The starting design was a nanobody modelled against a metal-sulfur cluster assembly factor from a Dehalococcoidia bacterium. All structures and binding effects described here were computed, and none was measured in a laboratory.

Target sequence, possibly a single domain of the protein: MEEITKEELVEVIRAQLQDVYDPEFGFNIIELGLVYDIQVNDGVAEITMTFTTPFCPYGPALIEQTRLKVLEIPEITDVKVNITFDPPWDPRVHASEDVKLLLGMTGITSLLAGGGEDLD

Starting nanobody: QVQLQESGGGLVQAGGSLRLSCAASGRTDSIAAFGWFRQAPGTEREFVAAILWINDRTYYADSVKGRFTISIDKAKNTVYLQMNSLKPEDTAVYYCAAFVQRRGSPLRVYWGQGTQVTVSS

Here is the predicted structure of the unmutated complex.
């Protein structure tokens, strides 16, 4: 019987990544929706993520911060960070509800308006 | 643990101007953004404007672009909304919001009590 399930370890990884911040917005990469997938197998974490822009000058530092934060977890022995722009980052889809609220992109407005993205 | 106090609302003729202020107090060390929202009777609270702490980038609802300006005084933990060319449809209670991003935690939103803005024809 495992002390921690794979699903539990993924959630530990996700919690650690709340301490990795995008320097252009000042929000963590989980709140921004920059982390697309987290997989863990045999102590190896594989993080699939993106940047707020394809030309992000902070990309390498963000990758390294992500890797180092996940490596703090005792069950993790190696971390692979995959960068993708497919799909392109879209805060209207990917960001947390509070980030969407701040940016005027909440689903609440869209749901109430019957799909109008810029109607309030 | 952030408290927000709005001021500057009131009654104004259409075409007029008002300036709203919102002062943040308490544990203000991790404010990542301020926002202004409004709610008219019988409607949902809607986004008006926001400003990011880190770089002063601003965001506006389409209905207020070119008429409203959000600004921040970081030394005073105070956000402002300059409202020009006011229209009757701008009548609402205006709420200040502070978006707090603490280390390792979800984003938290704190709300003020609101200030009434009434624009008469």
């Amino acid at each position: 019987m495992e002390e921690i399930t794979k699903e539990e370890l993924v959630e530990v990884i996700r919690a650690q990544l709340q301490d990795v911040y995008d320097p252009e917005f000042g929000f963590n990469i989980i709140e921004l929706g920059l982390v697309y997938d987290i997989q863990v197998n045999d102590g190896v974490a594989e993080i699939t993520m993106t940047f707020t822009t394809p030309f992000c000058p902070y990309g390498p530092a963000l990758i390294e911060q992500t890797r180092l934060k996940v490596l703090e977890i005792p069950e993790i022995t190696d971390v692979k960070v995959n960068i993708t722009f497919d799909p392109p980052w879209d805060p209207r889809v990917h960001a947390s509800e509070d980030v969407k609220l701040l940016l005027g992109m909440t689903g609440i407005t869209s749901l109430l308006a019957g799909g109008g993205e810029d109607l309030d | 643990q952030v408290q927000l106090q709005e001021s500057g609302g009131g009654l104004v003729q259409a075409g007029g101007s008002l300036r709203l202020s919102c002062a943040a107090s308490g544990r203000t060390d991790s404010i990542a953004a301020f926002g202004w929202f409004r709610q008219a009777p019988g409607t949902e609270r809607e986004f008006v404007a926001a400003i990011l702490w880190i770089n002063d980038r601003t965001y506006y609802a389409d209905s207020v672009k070119g008429r409203f300006t959000i600004s921040i005084d970081k030394a005073k933990n105070t956000v402002y909304l300059q409202m020009n060319s006011l229209k009757p449809e701008d009548t609402a209670v205006y709420y200040c919001a502070a978006f707090v991003q603490r280390r390792g935690s979800p984003l938290r939103v704190y709300w003020g009590q609101g200030t009434q803005v009434t624009v008469s024809s």

Residues are numbered sequentially along each chain, without an antibody numbering scheme. The nanobody covered two neighbouring patches. Its CDR1 Ala32, CDR2 Leu52 and CDR3 Gln101 and Leu107 gathered around Phe27 in a target loop. Its Ala33, Phe37, Phe47, Ala50, Tyr59, Phe99 and Trp111 lay against the target's helical Leu101, Leu102 and Leu103. Each variant was made from the running best and compared with it.

The replacement p.Leu52Phe was predicted to destabilize the complex. In CDR2, leucine had nestled against the target's Phe25 and Phe27, whereas the variant could not be placed with confidence. Aromatic rings often pair well, but this space may have been too tight for another.

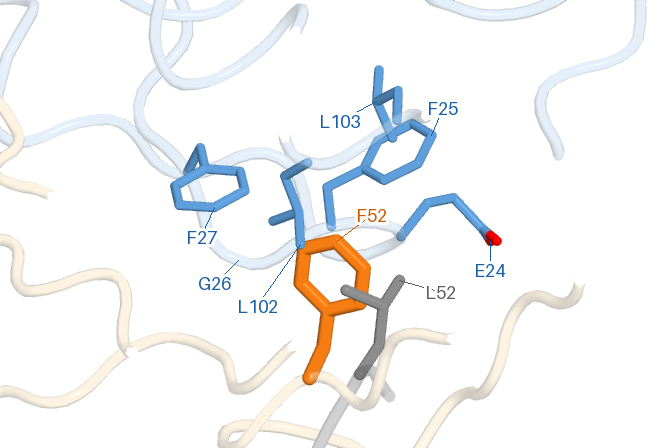
The site of p.Leu52Phe near target Phe25 and Phe27, with the old side chain gray, the new one orange and target residues blue. Here and below, any dashes link polar atoms that lie close in one sampled model; the text follows the consensus of the predictions, so the two can differ.

With p.Arg103Tyr, predicted binding was about the same. This CDR3 arginine had formed a salt bridge with target Asp19 and a backbone hydrogen bond to Tyr21, but also sat near the positive Lys69. Tyrosine kept only the packing on Asp19. Relief from repulsion may have offset the lost bonds.

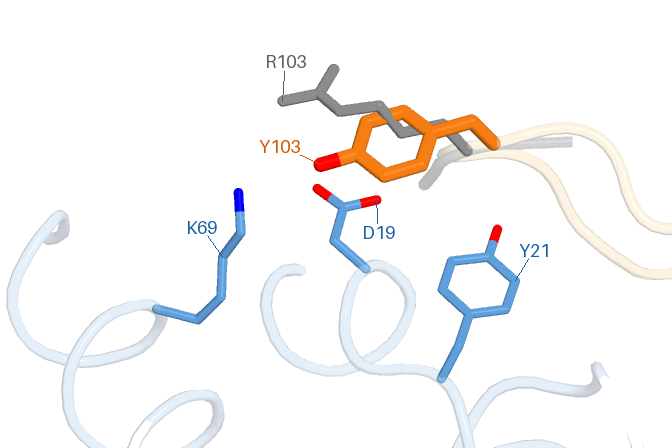
The replacement p.Arg103Tyr beside target Asp19, Tyr21 and Lys69.

The p.Leu52Ile variant was predicted to bind worse. Leucine's contacts with target Phe25 and Phe27 gave way to an uncertain binding arrangement. Isoleucine is the same size but branches nearer the backbone, suggesting that shape mattered as well as hydrophobicity.

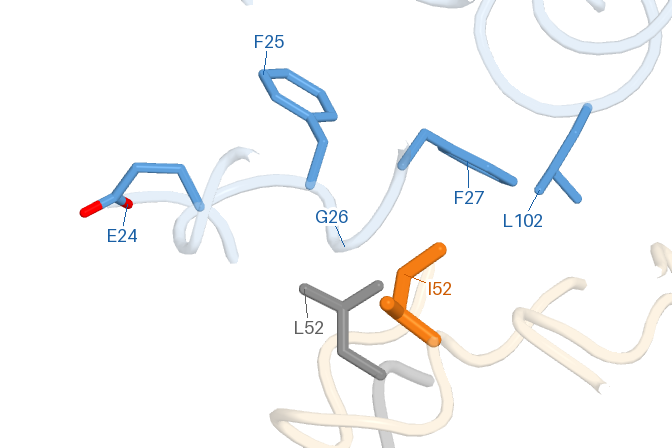
A view of p.Leu52Ile with target Phe25 and Phe27.

The replacement p.Arg103His was expected to make little difference. Like tyrosine, histidine rested on target Asp19 without the salt bridge or the bond to Tyr21. Being mostly uncharged, it probably made the same trade, giving up both attraction to Asp19 and repulsion from Lys69.

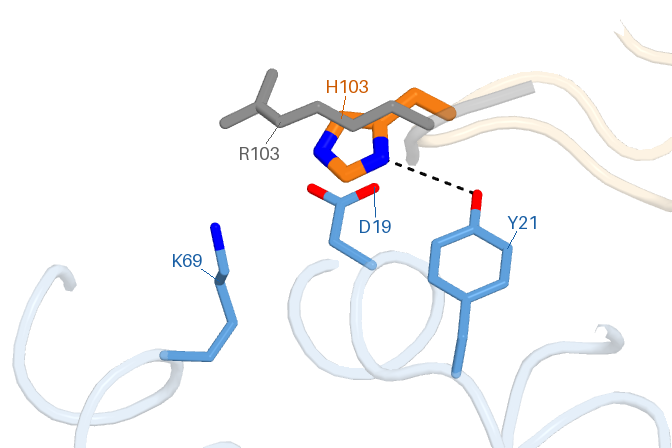
Target Asp19, Tyr21 and Lys69 around p.Arg103His.

The p.Ile54Phe variant came out behind in the prediction. This CDR2 isoleucine had only grazed the target loop from Pro23 to Gly26, and phenylalanine yielded no reliable model of the complex. The larger ring may have crowded the loop.

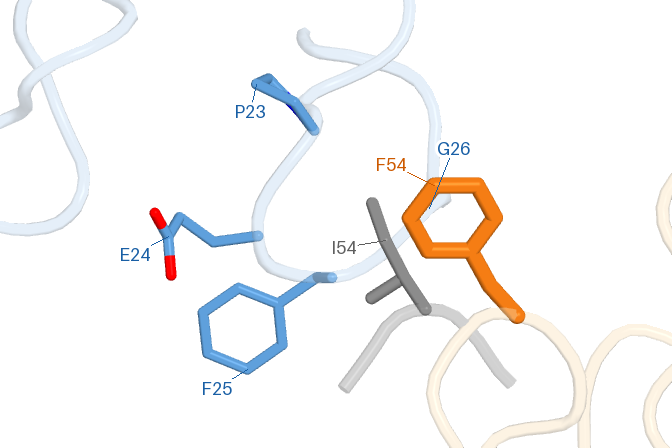
The site of p.Ile54Phe by the target loop from Pro23 to Gly26.

For p.Ile54Val, the prediction was essentially unchanged. Valine settled against target Gly26, where isoleucine had made only glancing contact. The position appeared to tolerate a smaller branched side chain without rewarding it.

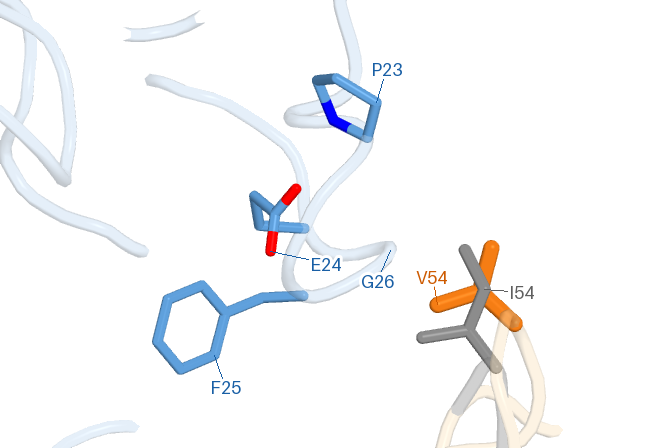
The replacement p.Ile54Val alongside target Pro23, Glu24, Phe25 and Gly26.

The replacement p.Gln101Leu was expected to hurt. In CDR3, glutamine had lain against target Tyr21 and Phe27 while hydrogen bonding to the backbone of Asn28. Leucine's side chain cannot make that bond, which may explain why the variant's placement was doubtful.

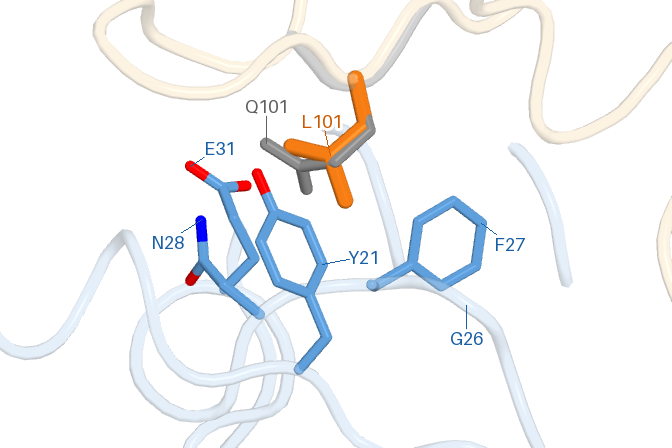
The p.Gln101Leu variant laid onto the earlier design's pose, near target Tyr21, Phe27 and Asn28.

With p.Tyr59Gly, the design came out roughly level in the prediction. The CDR2 tyrosine had leaned on target Leu103, while glycine merely brushed Thr106, and the nanobody's Phe47 exchanged contact with target Gly104 for Met105. Tyrosine apparently offered little net benefit here.

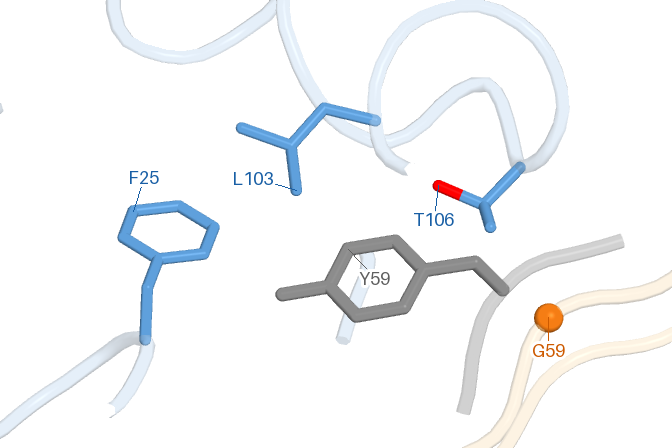
A view of p.Tyr59Gly with target Phe25, Leu103 and Thr106.

The p.Gln101Arg variant was predicted to bind worse. No dependable arrangement emerged to replace glutamine's contacts with target Tyr21, Phe27 and Asn28. Arginine can donate hydrogen bonds but is longer and charged, so the site seemed to need a compact, neutral polar group.

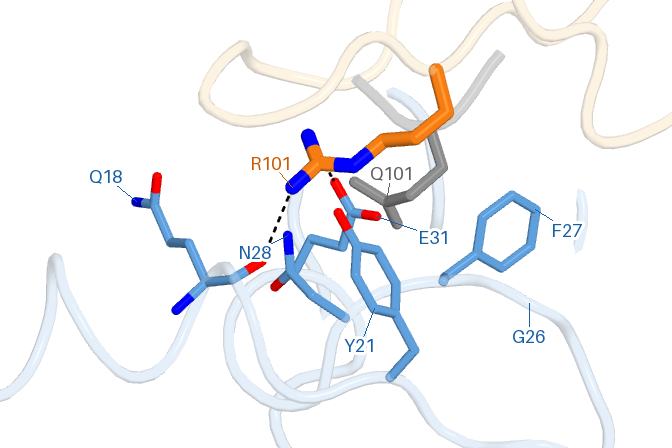
Target Tyr21, Phe27, Asn28 and Glu31 around p.Gln101Arg.

The replacement p.Ala32Lys was predicted to destabilize the complex. The CDR1 alanine had sat against target Phe27, and with lysine the nanobody's position became uncertain. A long, charged side chain probably fitted poorly where a methyl group had met the ring.

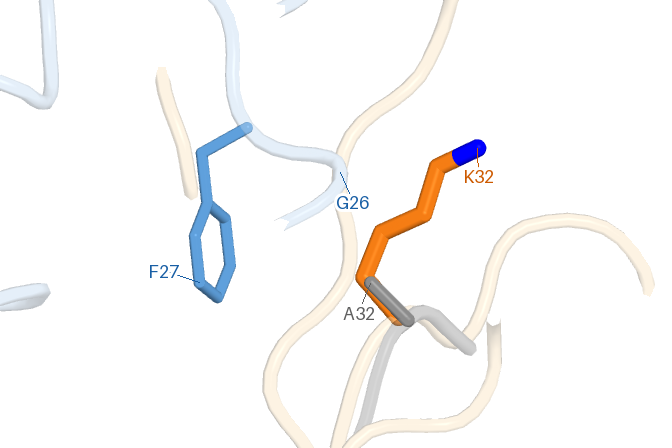
The site of p.Ala32Lys beside target Gly26 and Phe27.

The p.Tyr59Phe variant came out ahead in the prediction and became the running best. Phenylalanine preserved the contact with target Leu103 and also reached Leu119. Removing the hydroxyl plausibly suited these nonpolar neighbours, retaining a ring that glycine lacked without tyrosine's polar tip.

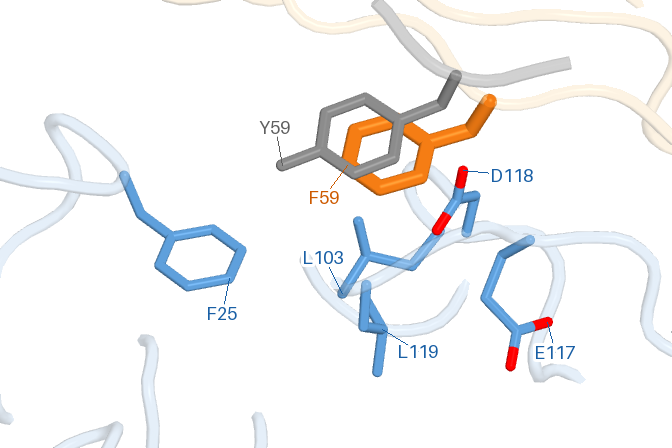
The replacement p.Tyr59Phe with target Leu103, Asp118 and Leu119.

Added to the Phe59 design, p.Arg103Tyr was expected to hurt. Tyrosine stayed against target Asp19 and hydrogen bonded to Lys69, but gave up the salt bridge. The contacts did not clearly explain why a formerly neutral exchange was now unfavorable.

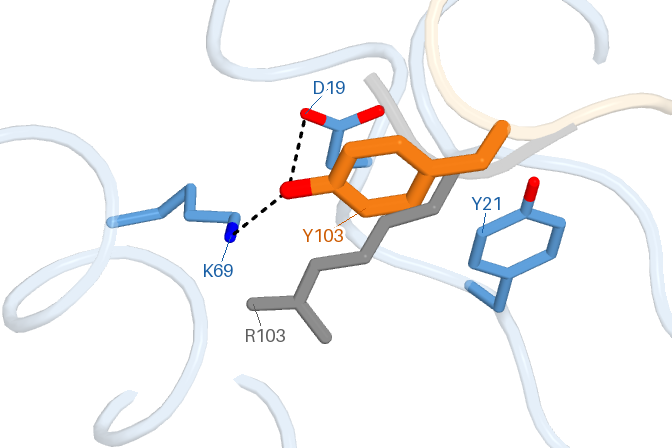
A view of p.Arg103Tyr in the Phe59 design, with target Asp19, Tyr21 and Lys69.

The p.Pro106Tyr variant was predicted to bind worse. At this CDR3 position, both residues only skimmed target Gln18 and Glu31, so the contacts offered no explanation. Proline restricts the backbone and may have helped hold the loop in shape.

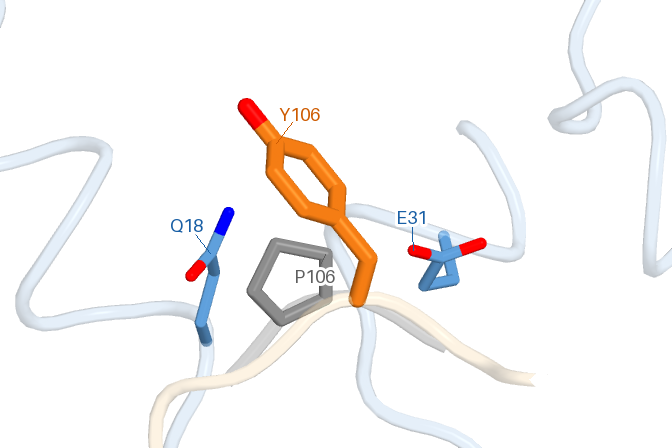
Target Gln18 and Glu31 near p.Pro106Tyr.

The replacement p.Arg102Glu was predicted to stabilize the complex and was carried forward with Phe59. In the running best, this CDR3 arginine had scarcely touched target Tyr21, whereas glutamate made a backbone hydrogen bond to it. The nanobody's Gln101 also regained contact with target Phe27, and its Ser105 formed a backbone hydrogen bond to Asn28. With no salt bridge gained, the charge reversal may have acted by resettling CDR3.

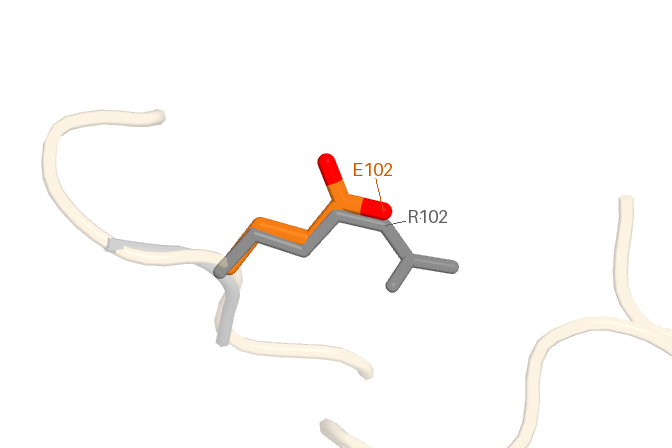
The site of p.Arg102Glu, with no target residue close enough to be drawn.

The replacement p.Ala50Pro was expected to help, and it joined Phe59 and Glu102 in the running best. Like alanine, this CDR2 proline rested on target Leu102. Meanwhile, the nanobody's Phe59 lost contact with target Asp118 and Leu119, and its Glu102 lost the bond to Tyr21. The contacts therefore did not account for the gain, though proline may have fitted more snugly or stiffened the backbone.

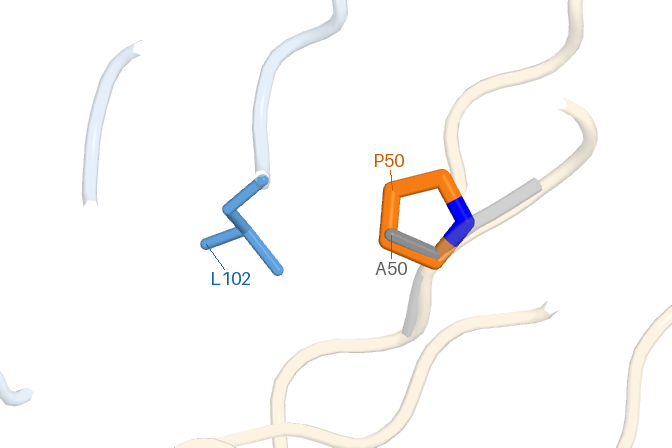
The replacement p.Ala50Pro against target Leu102.

In the design carrying Pro50, Phe59 and Glu102, p.Arg103Tyr came out behind in the prediction. Tyrosine again traded the salt bridge with target Asp19 for packing there and a hydrogen bond to Lys69, while the nanobody's Leu52 lost contact with target Phe27. The value of arginine appeared to depend on the surrounding design.

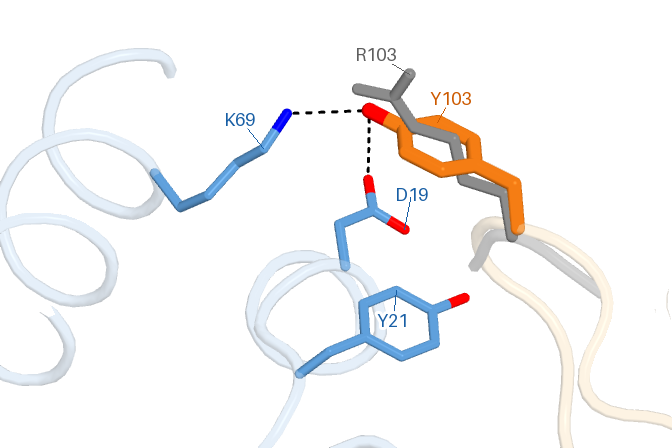
A view of p.Arg103Tyr in the Pro50 design, with target Asp19, Tyr21 and Lys69.

The best design overall carried p.Ala50Pro + p.Tyr59Phe + p.Arg102Glu. It was predicted to bind far better than the start, although its modelled interface was only moderately certain.

Final nanobody: QVQLQESGGGLVQAGGSLRLSCAASGRTDSIAAFGWFRQAPGTEREFVAPILWINDRTFYADSVKGRFTISIDKAKNTVYLQMNSLKPEDTAVYYCAAFVQERGSPLRVYWGQGTQVTVSS

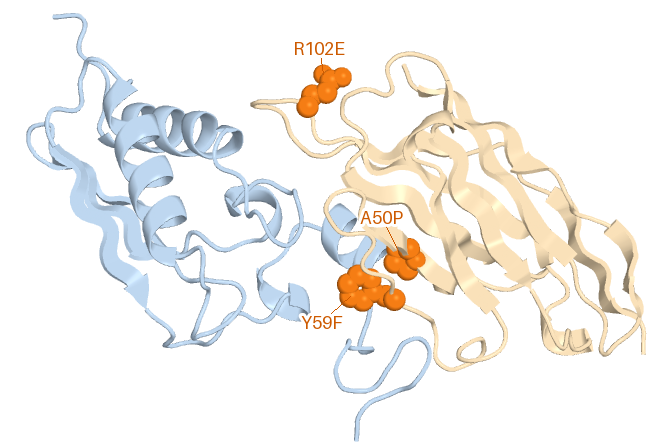
The whole final complex, with the target pale blue, the nanobody pale orange and the side chains of p.Ala50Pro + p.Tyr59Phe + p.Arg102Glu as orange spheres.

For this target, the predictions favored a close fit around the Phe25 and Phe27 loop. On the nanobody, that meant small Ala32, the particular shape of Leu52, isoleucine or valine at 54, and neutral Gln101 bonding to the target backbone. Over the target's Leu101 to Leu103, they favored nonpolar Pro50 and Phe59, alongside the untested Phe37, Phe47, Phe99 and Trp111. In CDR3, they preferred glutamate at 102 and proline at 106, while Arg103, paired with target Asp19, was never bettered. They argued against bulkier side chains at nanobody positions 32, 52 and 54, isoleucine at 52, leucine or arginine at 101, and tyrosine at 106 or, once Phe59 was present, at 103.